# Reshaping a minibinder against a DUF721 domain protein

The target is a DUF721 domain-containing protein from Cystobacterineae, and the sequence used here may be a single domain of it.

Target sequence: MNVKNERPQGTETVPPPGCEAAVLFEVIWGSLVDLLGTPATATLIRRSLKLAAQNAPELQGISVSRERFEYRLILPPEWRDGTIGTLDGLRAVARELQPLLQELTGPVVVRRLRGIPEVERCRLFPPEDAS

The binder starts as this 94-residue minibinder: QKFPIPESIIEKTVELFEDEFEELLDDPDVTPEELLKELLEMFRQFLGFFAKNFKDTDFLKEVFRQFLKMLKKMAPRIDIDIQDLYDIFDKLFQ

Modelled complex:
């Protein structure tokens, strides 16, 4: 019954097709950049990462790098190879990001993120009544 | 229909950009001219979002005024041409 270092038991399973954490994180990043611009996106993601990482060790190694005025989302390699737990890590980031976005733009940006099919299918920004 | 923005959203918006500008102001590789250009582009993108989604010009003018106060507070060493900022504002409300 014990979980070894590579095969956890429980509700965390292989993510469904189209719910790869790196792809989804980059979709969210690109959508925020399109809506709010790169500096605001970088700050929101950095703040969300800092808040979420306290309880989500899989977020270690994620950063937003800045070279002058170019910002890039940096994801560790395990976020691209289907490592179990990375999608739940992204959900933890989204949970911290959602109230920041609501305070900044009211419901508009969160609603647009929910309208992205893969974001909705992978439940990154669920309505609060469904949690 | 309008999307109301509470006063706290204006304050949080200002705080968000202050954090970003403080980082850029401390970067020795960023010249004042480069910082001004990035401030103007950031204004265009952010206020453009609000202009597209809101039609309440009085509320949008207050958001713009708070951004001007933030810019002057955060970048006193930057010779910001206030007319460039007004030009951006006018285009957003046409």
């Amino acid at each position: 019954m014990n979980v070894k270092n590579e095969r956890p038991q429980g509700t965390e399973t292989v993510p469904p097709p189209g719910c790869e954490a790196a792809v989804l994180f980059e979709v969210i990043w690109g959508s925020l950049v399109d809506l709010l611009g790169t500096p605001a996106t970088a700050t929101l993601i950095r703040r969300s990462l800092k808040l979420a990482a306290q309880n989500a060790p899989e977020l270690q190694g994620i950063s937003v790098s800045r070279e002058r005025f170019e910002y890039r989302l940096i994801l560790p390699p395990e976020w691209r190879d289907g490592t179990i737990g990375t999608l739940d890590g992204l959900r933890a980031v989204a949970r911290e990001l959602q109230p920041l976005l609501q305070e900044l733009t009211g419901p508009v940006v969160v609603r647009r993120l929910r309208g992205i099919p893969e974001v909705e299918r992978c439940r990154l920004f669920p309505p609060e009544d469904a949690s | 229909q309008k999307f109301p923005i509470p006063e706290s959203i204006i304050e949080k918006t200002v705080e968000l950009f202050e954090d970003e500008f403080e980082e850029l102001l401390d970067d020795p590789d960023v010249t004042p001219e480069e910082l001004l250009k990035e401030l103007l582009e950031m204004f265009r993108q952010f206020l453009g979002f609000f202009a597209k989604n809101f039609k309440d010009t009085d509320f949008l003018k207050e958001v713009f005024r708070q951004f001007l106060k933030m810019l002057k507070k955060m970048a006193p060493r930057i010779d910001i041409d206030i007319q460039d900022l007004y030009d951006i504002f006018d285009k957003l409300f046409q």

On the target, the site takes in a mostly helical stretch from L35 to R47, another from E103 to R112, and a strand-and-loop segment from V64 to Y71. Hydrophobic side chains lie among several arginines.

All structures and outcomes are computed rather than measured, so each statement about binding is a prediction drawn from a modelled interface. Each trial is built on the best design so far, the reference, and compared with it.

## Trial 1: F3->P

With F3->P, the design ranks about level with the starting sequence, which remains the reference. The starting binder cannot be placed on the target with confidence, so there are no earlier contacts to compare. The new proline, in a loop near the N-terminus, finds no consistent partner on the target.

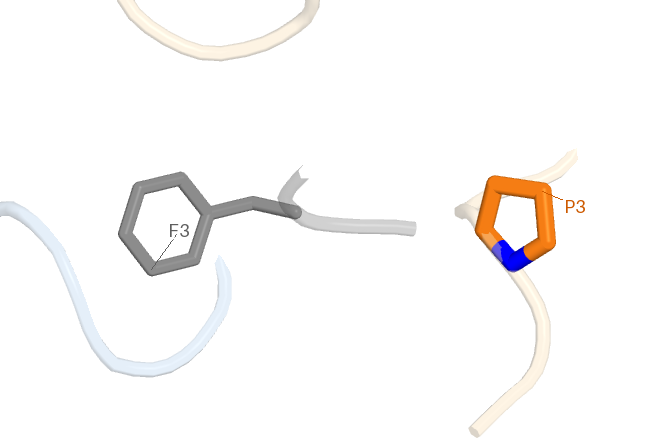
F3->P, with the old binder overlaid on the new pose, the old side chain gray and the new one orange; target residues, blue in close-ups, are too distant to appear here. Only one of the repeated predictions is pictured each time, with dashes for its possible hydrogen bonds; the text follows the consensus of the predictions, so the two can differ.

## Trial 2: E23->W + V30->L

E23->W + V30->L scores far above the reference, and both mutations are carried forward. The binder now has a defined position. W23, on helix 1, lies against target A42, R46, V64, R66 and Y71, while L30, in the following loop, meets target F69.

An indole can cover small hydrophobic residues and the aliphatic stems of arginines, and here it spans a target helix and the neighbouring strands. That suggests an anchoring role, although the trial cannot separate its contribution from the leucine's.

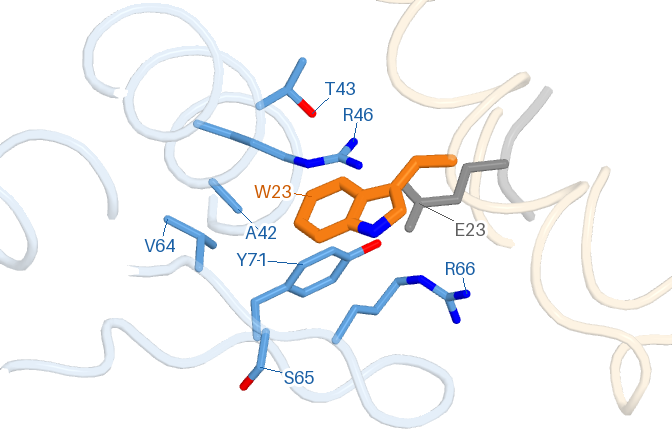
E23->W among target A42, T43, R46, V64, S65, R66 and Y71.

## Trial 3: S8->P + N53->Y

The modelled interface deteriorates sharply with S8->P + N53->Y, and the pair is dropped. On helix 2, Y53 keeps the asparagine's contact with target V108, reaches target L35 and hydrogen-bonds to target R112. On helix 1, P8 loses the serine's glancing contact with target E103, and further off, binder E38 loses its hydrogen bond to target Y71.

Since the tyrosine gains contacts, one possible cause is proline disturbing helix 1, but neither mutation is tested alone.

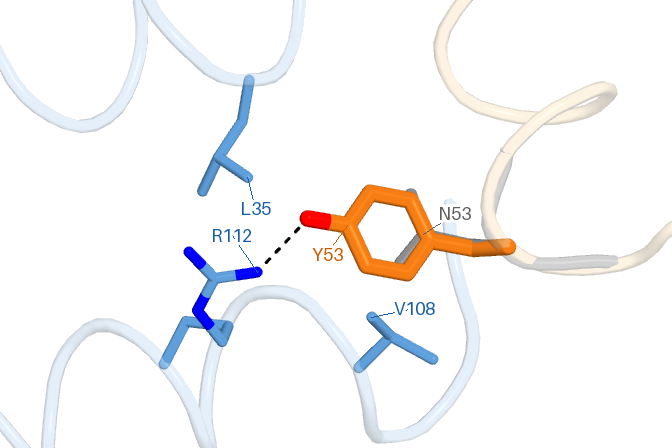
N53->Y beside target L35, V108 and R112.

## Trial 4: E20->F

Predicted binding is stronger with E20->F, which joins the reference. The glutamate on helix 1 hydrogen-bonds to target T43 and Y71 and rests against that tyrosine. Phenylalanine gives up those bonds, stays against Y71 and adds target P39, while binder L16 loses touch with target A40.

Proline and tyrosine rings both make good partners for an aromatic side chain. Covering them is probably worth more than hydrogen bonds that require a carboxylate to shed water.

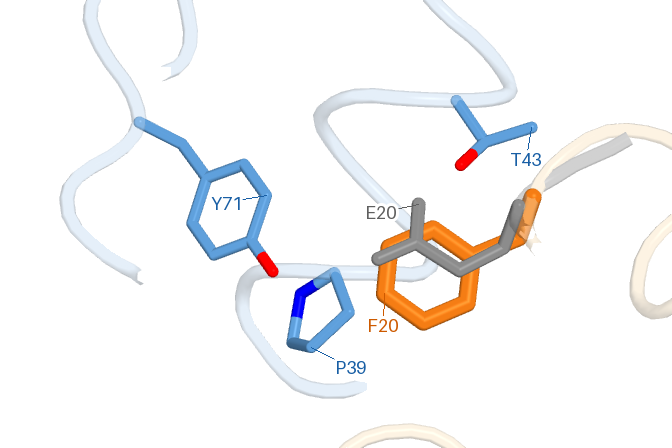
E20->F with target P39, T43 and Y71.

## Trial 5: T13->V + K55->T + V63->L

T13->V + K55->T + V63->L leaves the ranking essentially unchanged and is not kept. On helix 1, V13 settles against target L104, which the threonine only grazes, but binder F46 loses its contacts with target L36 and L104. The gain and loss may cancel. Loop position 55 and helix 3 position 63 have no lasting target contact before or after.

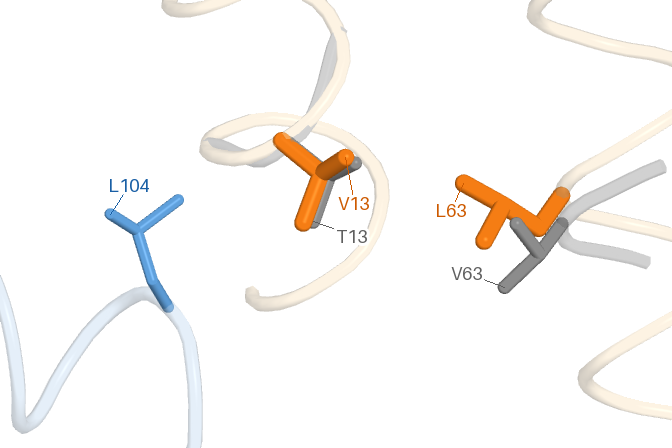
T13->V + V63->L, with target L104.

## Trial 6: F46->L + Y86->D

The variant F46->L + Y86->D ranks far lower, so the reference stands. Binder F46, on helix 2, sits against target L36, A40 and L104; in the variant the binder adopts a different pose, and L46 has no stable partner.

Position 86, on helix 4, does not engage the target in either design, although an aspartate there could unsettle the binder's own fold. Either mutation, or the combination, could be responsible.

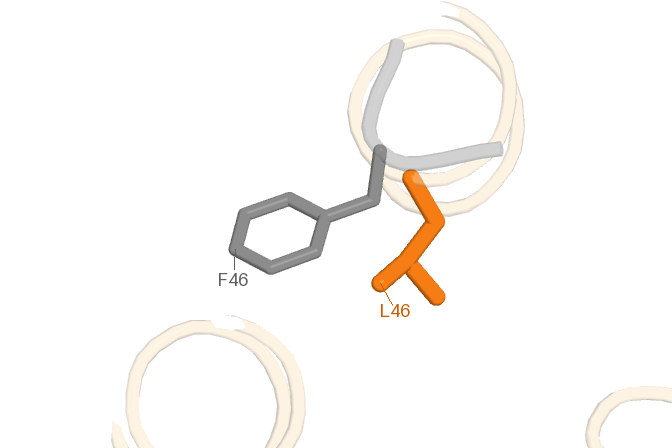
F46->L, with the old binder overlaid on the new pose and no target residue near enough to draw.

## Trial 7: F20->L + E34->Q

F20->L + E34->Q scores on a par with the reference and is set aside. L20 holds target Y71 but lets go of P39. On helix 2, Q34 still lies against target F69 but cannot form the glutamate's salt bridge with target R68.

New packing appears elsewhere, with binder L16, L24 and E38 meeting target A40, F69 and Y71 respectively. These adjustments may offset the losses, and leucine seems an adequate hydrophobic residue at position 20 in this setting.

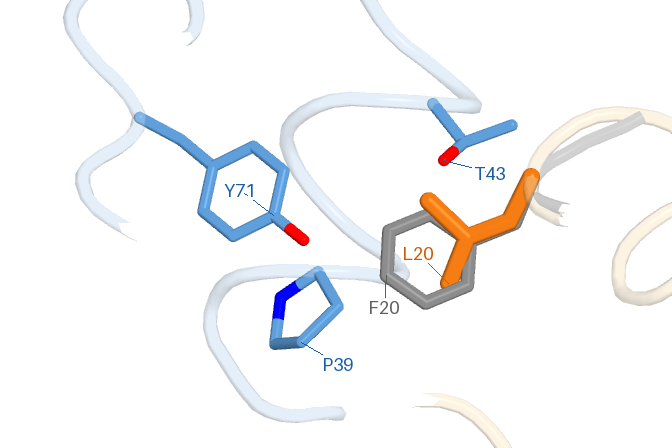
F20->L next to target P39, T43 and Y71.

## Trial 8: E38->N + F46->L + D84->K

Predicted binding hardly moves with E38->N + F46->L + D84->K, and the reference is retained. N38, on helix 2, preserves both the contact with target F69 and the hydrogen bond to target Y71. L46 keeps target L36 and A40 but loses L104, and position 84 on helix 4 stays out of the interface.

Binder L16 gains target A40, binder W23 gains target S65, and binder D19 forms a salt bridge with target R46, while binder L24 and D27 stop packing against target R66. Leucine can evidently be tolerated at 46, which points to Y86->D, alone or in combination, as the likelier problem in trial 6.

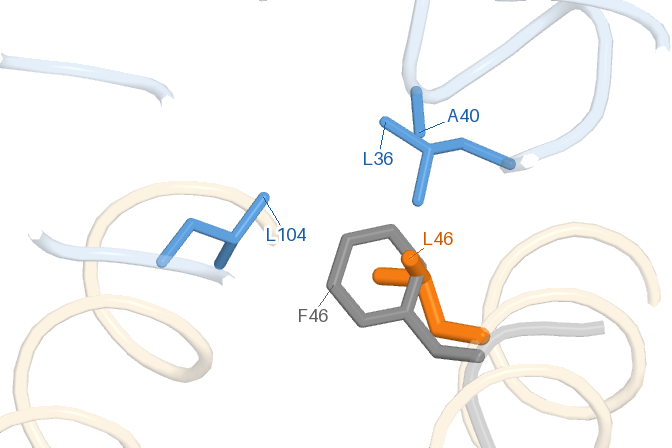
F46->L with target L36, A40 and L104.

## Trial 9: F20->V + N53->D

F20->V + N53->D scores below the reference and is discarded. V20 touches target P39 but no longer reaches Y71. D53 stays against target V108 and adds a salt bridge to target R112, while binder L16 and L30 pick up target A40 and R68 respectively.

Phenylalanine and leucine at 20 both reach the target tyrosine, so the shorter valine, also a poorer helix former, is a plausible cause. A cost from placing aspartate beside a hydrophobic residue cannot be excluded.

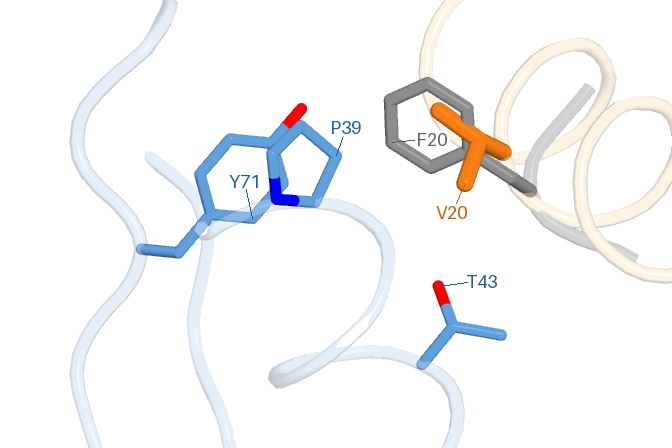
F20->V near target P39, T43 and Y71.

## Trial 10: E15->D + Q45->M

With E15->D + Q45->M, the modelled interface is about as good as before, and neither mutation is adopted. On helix 1, D15 turns a marginal contact with target R47 into a salt bridge. On helix 2, Q45 skims target L36 through P39, whereas M45 rests on G37. The firmer contacts bring no clear benefit, perhaps because they bury little surface.

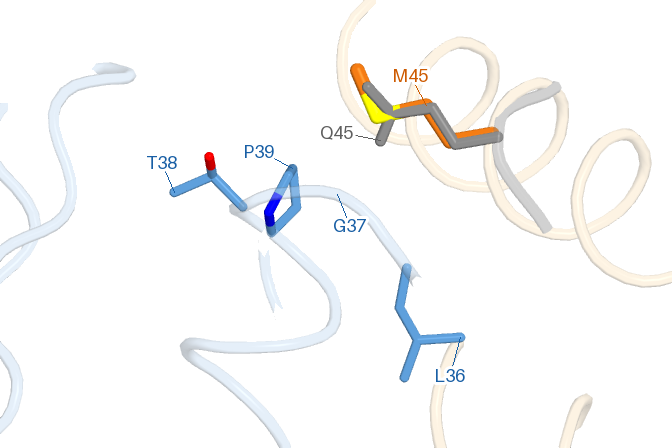
Q45->M alongside target L36, G37, T38 and P39.

## Trial 11: K12->N + Q45->D + F49->Q

Predicted binding is much weaker for K12->N + Q45->D + F49->Q, which is rejected. Binder F49, on helix 2, covers target L36, T105, V108 and V109, whereas glutamine reaches only L35 and L36. On helix 1, N12 still touches target E103 but loses the lysine's salt bridge to it and the contact with target L104. D45 lies against target G37.

Binder F50 gains target T105, but binder E34 loses its salt bridge to target R68 and binder F46 loses target A40. Removing an aromatic ring from a largely hydrophobic patch is a likely explanation, though the other mutations may share the blame.

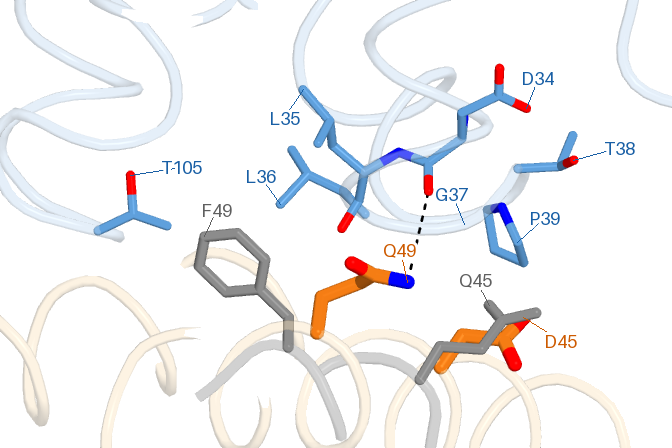
F49->Q + Q45->D, with target D34 through P39 and T105.

## Trial 12: K12->R

K12->R ranks alongside the reference, so the lysine stays. Arginine lies against target E103 and L104 just as lysine does, but without the salt bridge to E103. Because this mutation comes alone, it suggests that the ion pair is dispensable when the packing is preserved.

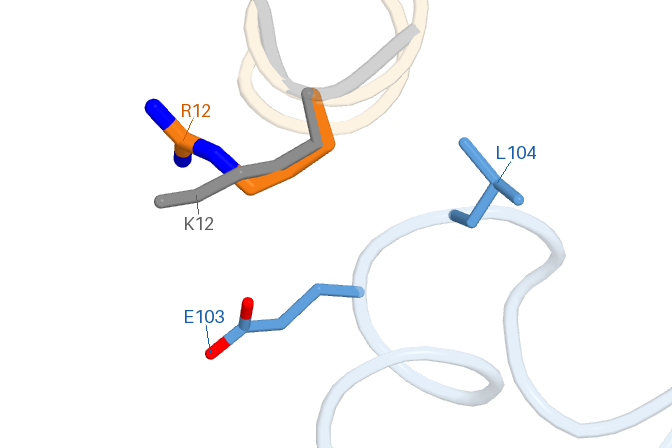
K12->R beside target E103 and L104.

## Trial 13: F46->V + F54->G

F46->V + F54->G falls far below the reference and goes no further. In the reference, binder F46 contacts target L36, A40 and L104, and binder F54, also on helix 2, contacts target T105. The variant cannot be positioned reliably, so its contacts are unknown.

Both mutations remove hydrophobic bulk and introduce residues less suited to a helix. The damage may therefore involve the fold as well as the interface, and cannot be assigned to either alone.

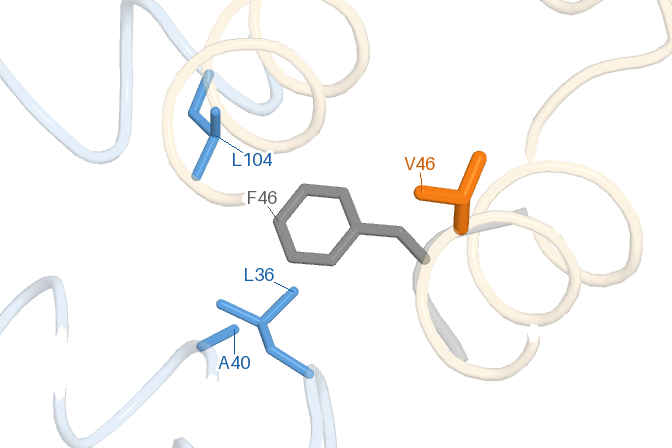
F46->V, with the variant overlaid on the earlier design's pose, near target L36, A40 and L104.

## Trial 14: E7->L + E41->I + L92->V

The modelled interface improves with E7->L + E41->I + L92->V, and this variant becomes the reference. The positions lie on helices 1, 2 and 4 respectively, and none makes a persistent target contact before or after. The contacts do not explain the gain. Altered internal packing or reduced negative charge might contribute, but that is conjecture.

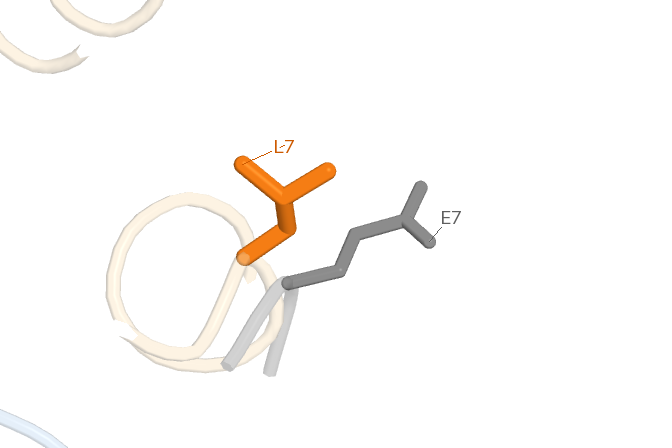
E7->L, with no target residue close enough to be shown.

## Trial 15: K12->A + D29->K + F46->L

K12->A + D29->K + F46->L scores about the same as the new reference and is not carried forward. A12 keeps contact with target E103 and L104 while losing the salt bridge, again suggesting that the charge matters little. Loop residue 29 only brushes target R68, whether aspartate or lysine.

As in trial 8, L46 holds target L36 and A40 but not L104. Binder L16 and Q45 gain target A40 and G37 respectively, which may compensate.

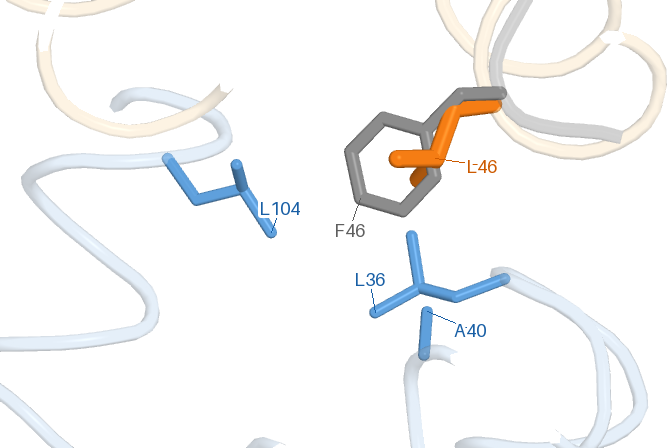
F46->L shown with target L36, A40 and L104.

## Trial 16: E34->D + M42->E + F50->M

With E34->D + M42->E + F50->M, all on helix 2, the design ranks much lower and the reference is unchanged. M42 lies over target P39 and A40; glutamate shifts to T38 and P39, hydrogen-bonding to the T38 backbone. D34 keeps target F69 but loses the salt bridge to R68, and M50 loses the phenylalanine's faint contact with target L104.

Binder F17 gains target P39, binder W23 makes a backbone hydrogen bond with target R66, and binder Q45 bonds to the backbone of target V33. Against that, binder D19 leaves target T43 and binder E38 loses its hydrogen bond to target Y71. A charge on a nonpolar patch could be costly, as could losing internal packing from F50, but the effects are not separated.

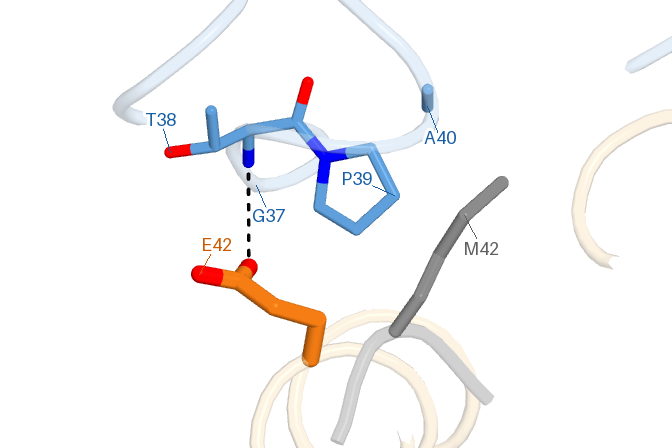
M42->E with target G37, T38, P39 and A40.

## The final design

The best design is the one from trial 14, carrying E7->L + E20->F + E23->W + V30->L + E41->I + L92->V. It ranks far higher than the start, and its interface is predicted with confidence.

Final sequence: QKFPIPLSIIEKTVELFEDFFEWLLDDPDLTPEELLKELLIMFRQFLGFFAKNFKDTDFLKEVFRQFLKMLKKMAPRIDIDIQDLYDIFDKVFQ

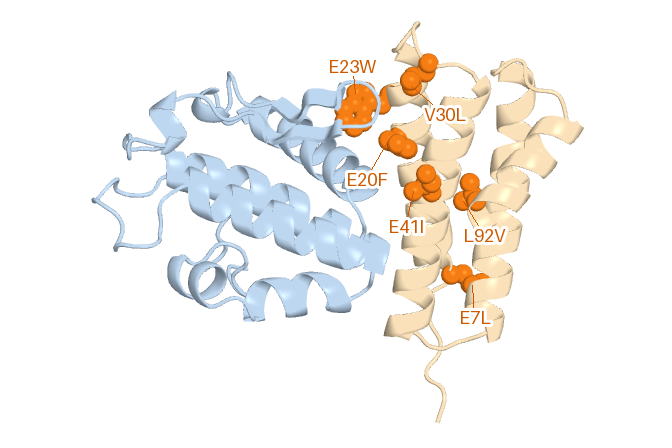
The whole final complex, with the target pale blue, the binder pale orange and side chains that differ from the start as orange spheres.

## What this target wants from a binder

The predictions favor large hydrophobic side chains where the target's helix meets its strands. Binder W23 spans target A42, R46, V64, R66 and Y71, and L30, introduced with it, covers target F69. Binder position 20 does best with a nonpolar residue long enough to reach target Y71, with phenylalanine supported by an isolated mutation and leucine apparently tolerated.

Across the target helices, the favored surface is also mostly hydrophobic. Binder I9 and L16 meet target L104, M42 covers target P39 and A40, and F49 and F54 lie around target T105. Binder position 46 takes phenylalanine or, in some combinations, leucine.

Polar contacts look more negotiable. Salt bridges from binder positions 12 and 34 can go with little predicted change, and no variant that adds a salt bridge to an established interface ranks higher. A hydrogen-bonding residue at binder position 38 may be worth keeping, since its bond to target Y71 disappears in two much poorer variants.

The predictions disfavor variants that put small or polar residues in the hydrophobic positions, as well as those with proline at 8, aspartate at 86, or tyrosine or aspartate at 53. Each of these warnings rests on combined mutations, so none is established for one residue alone.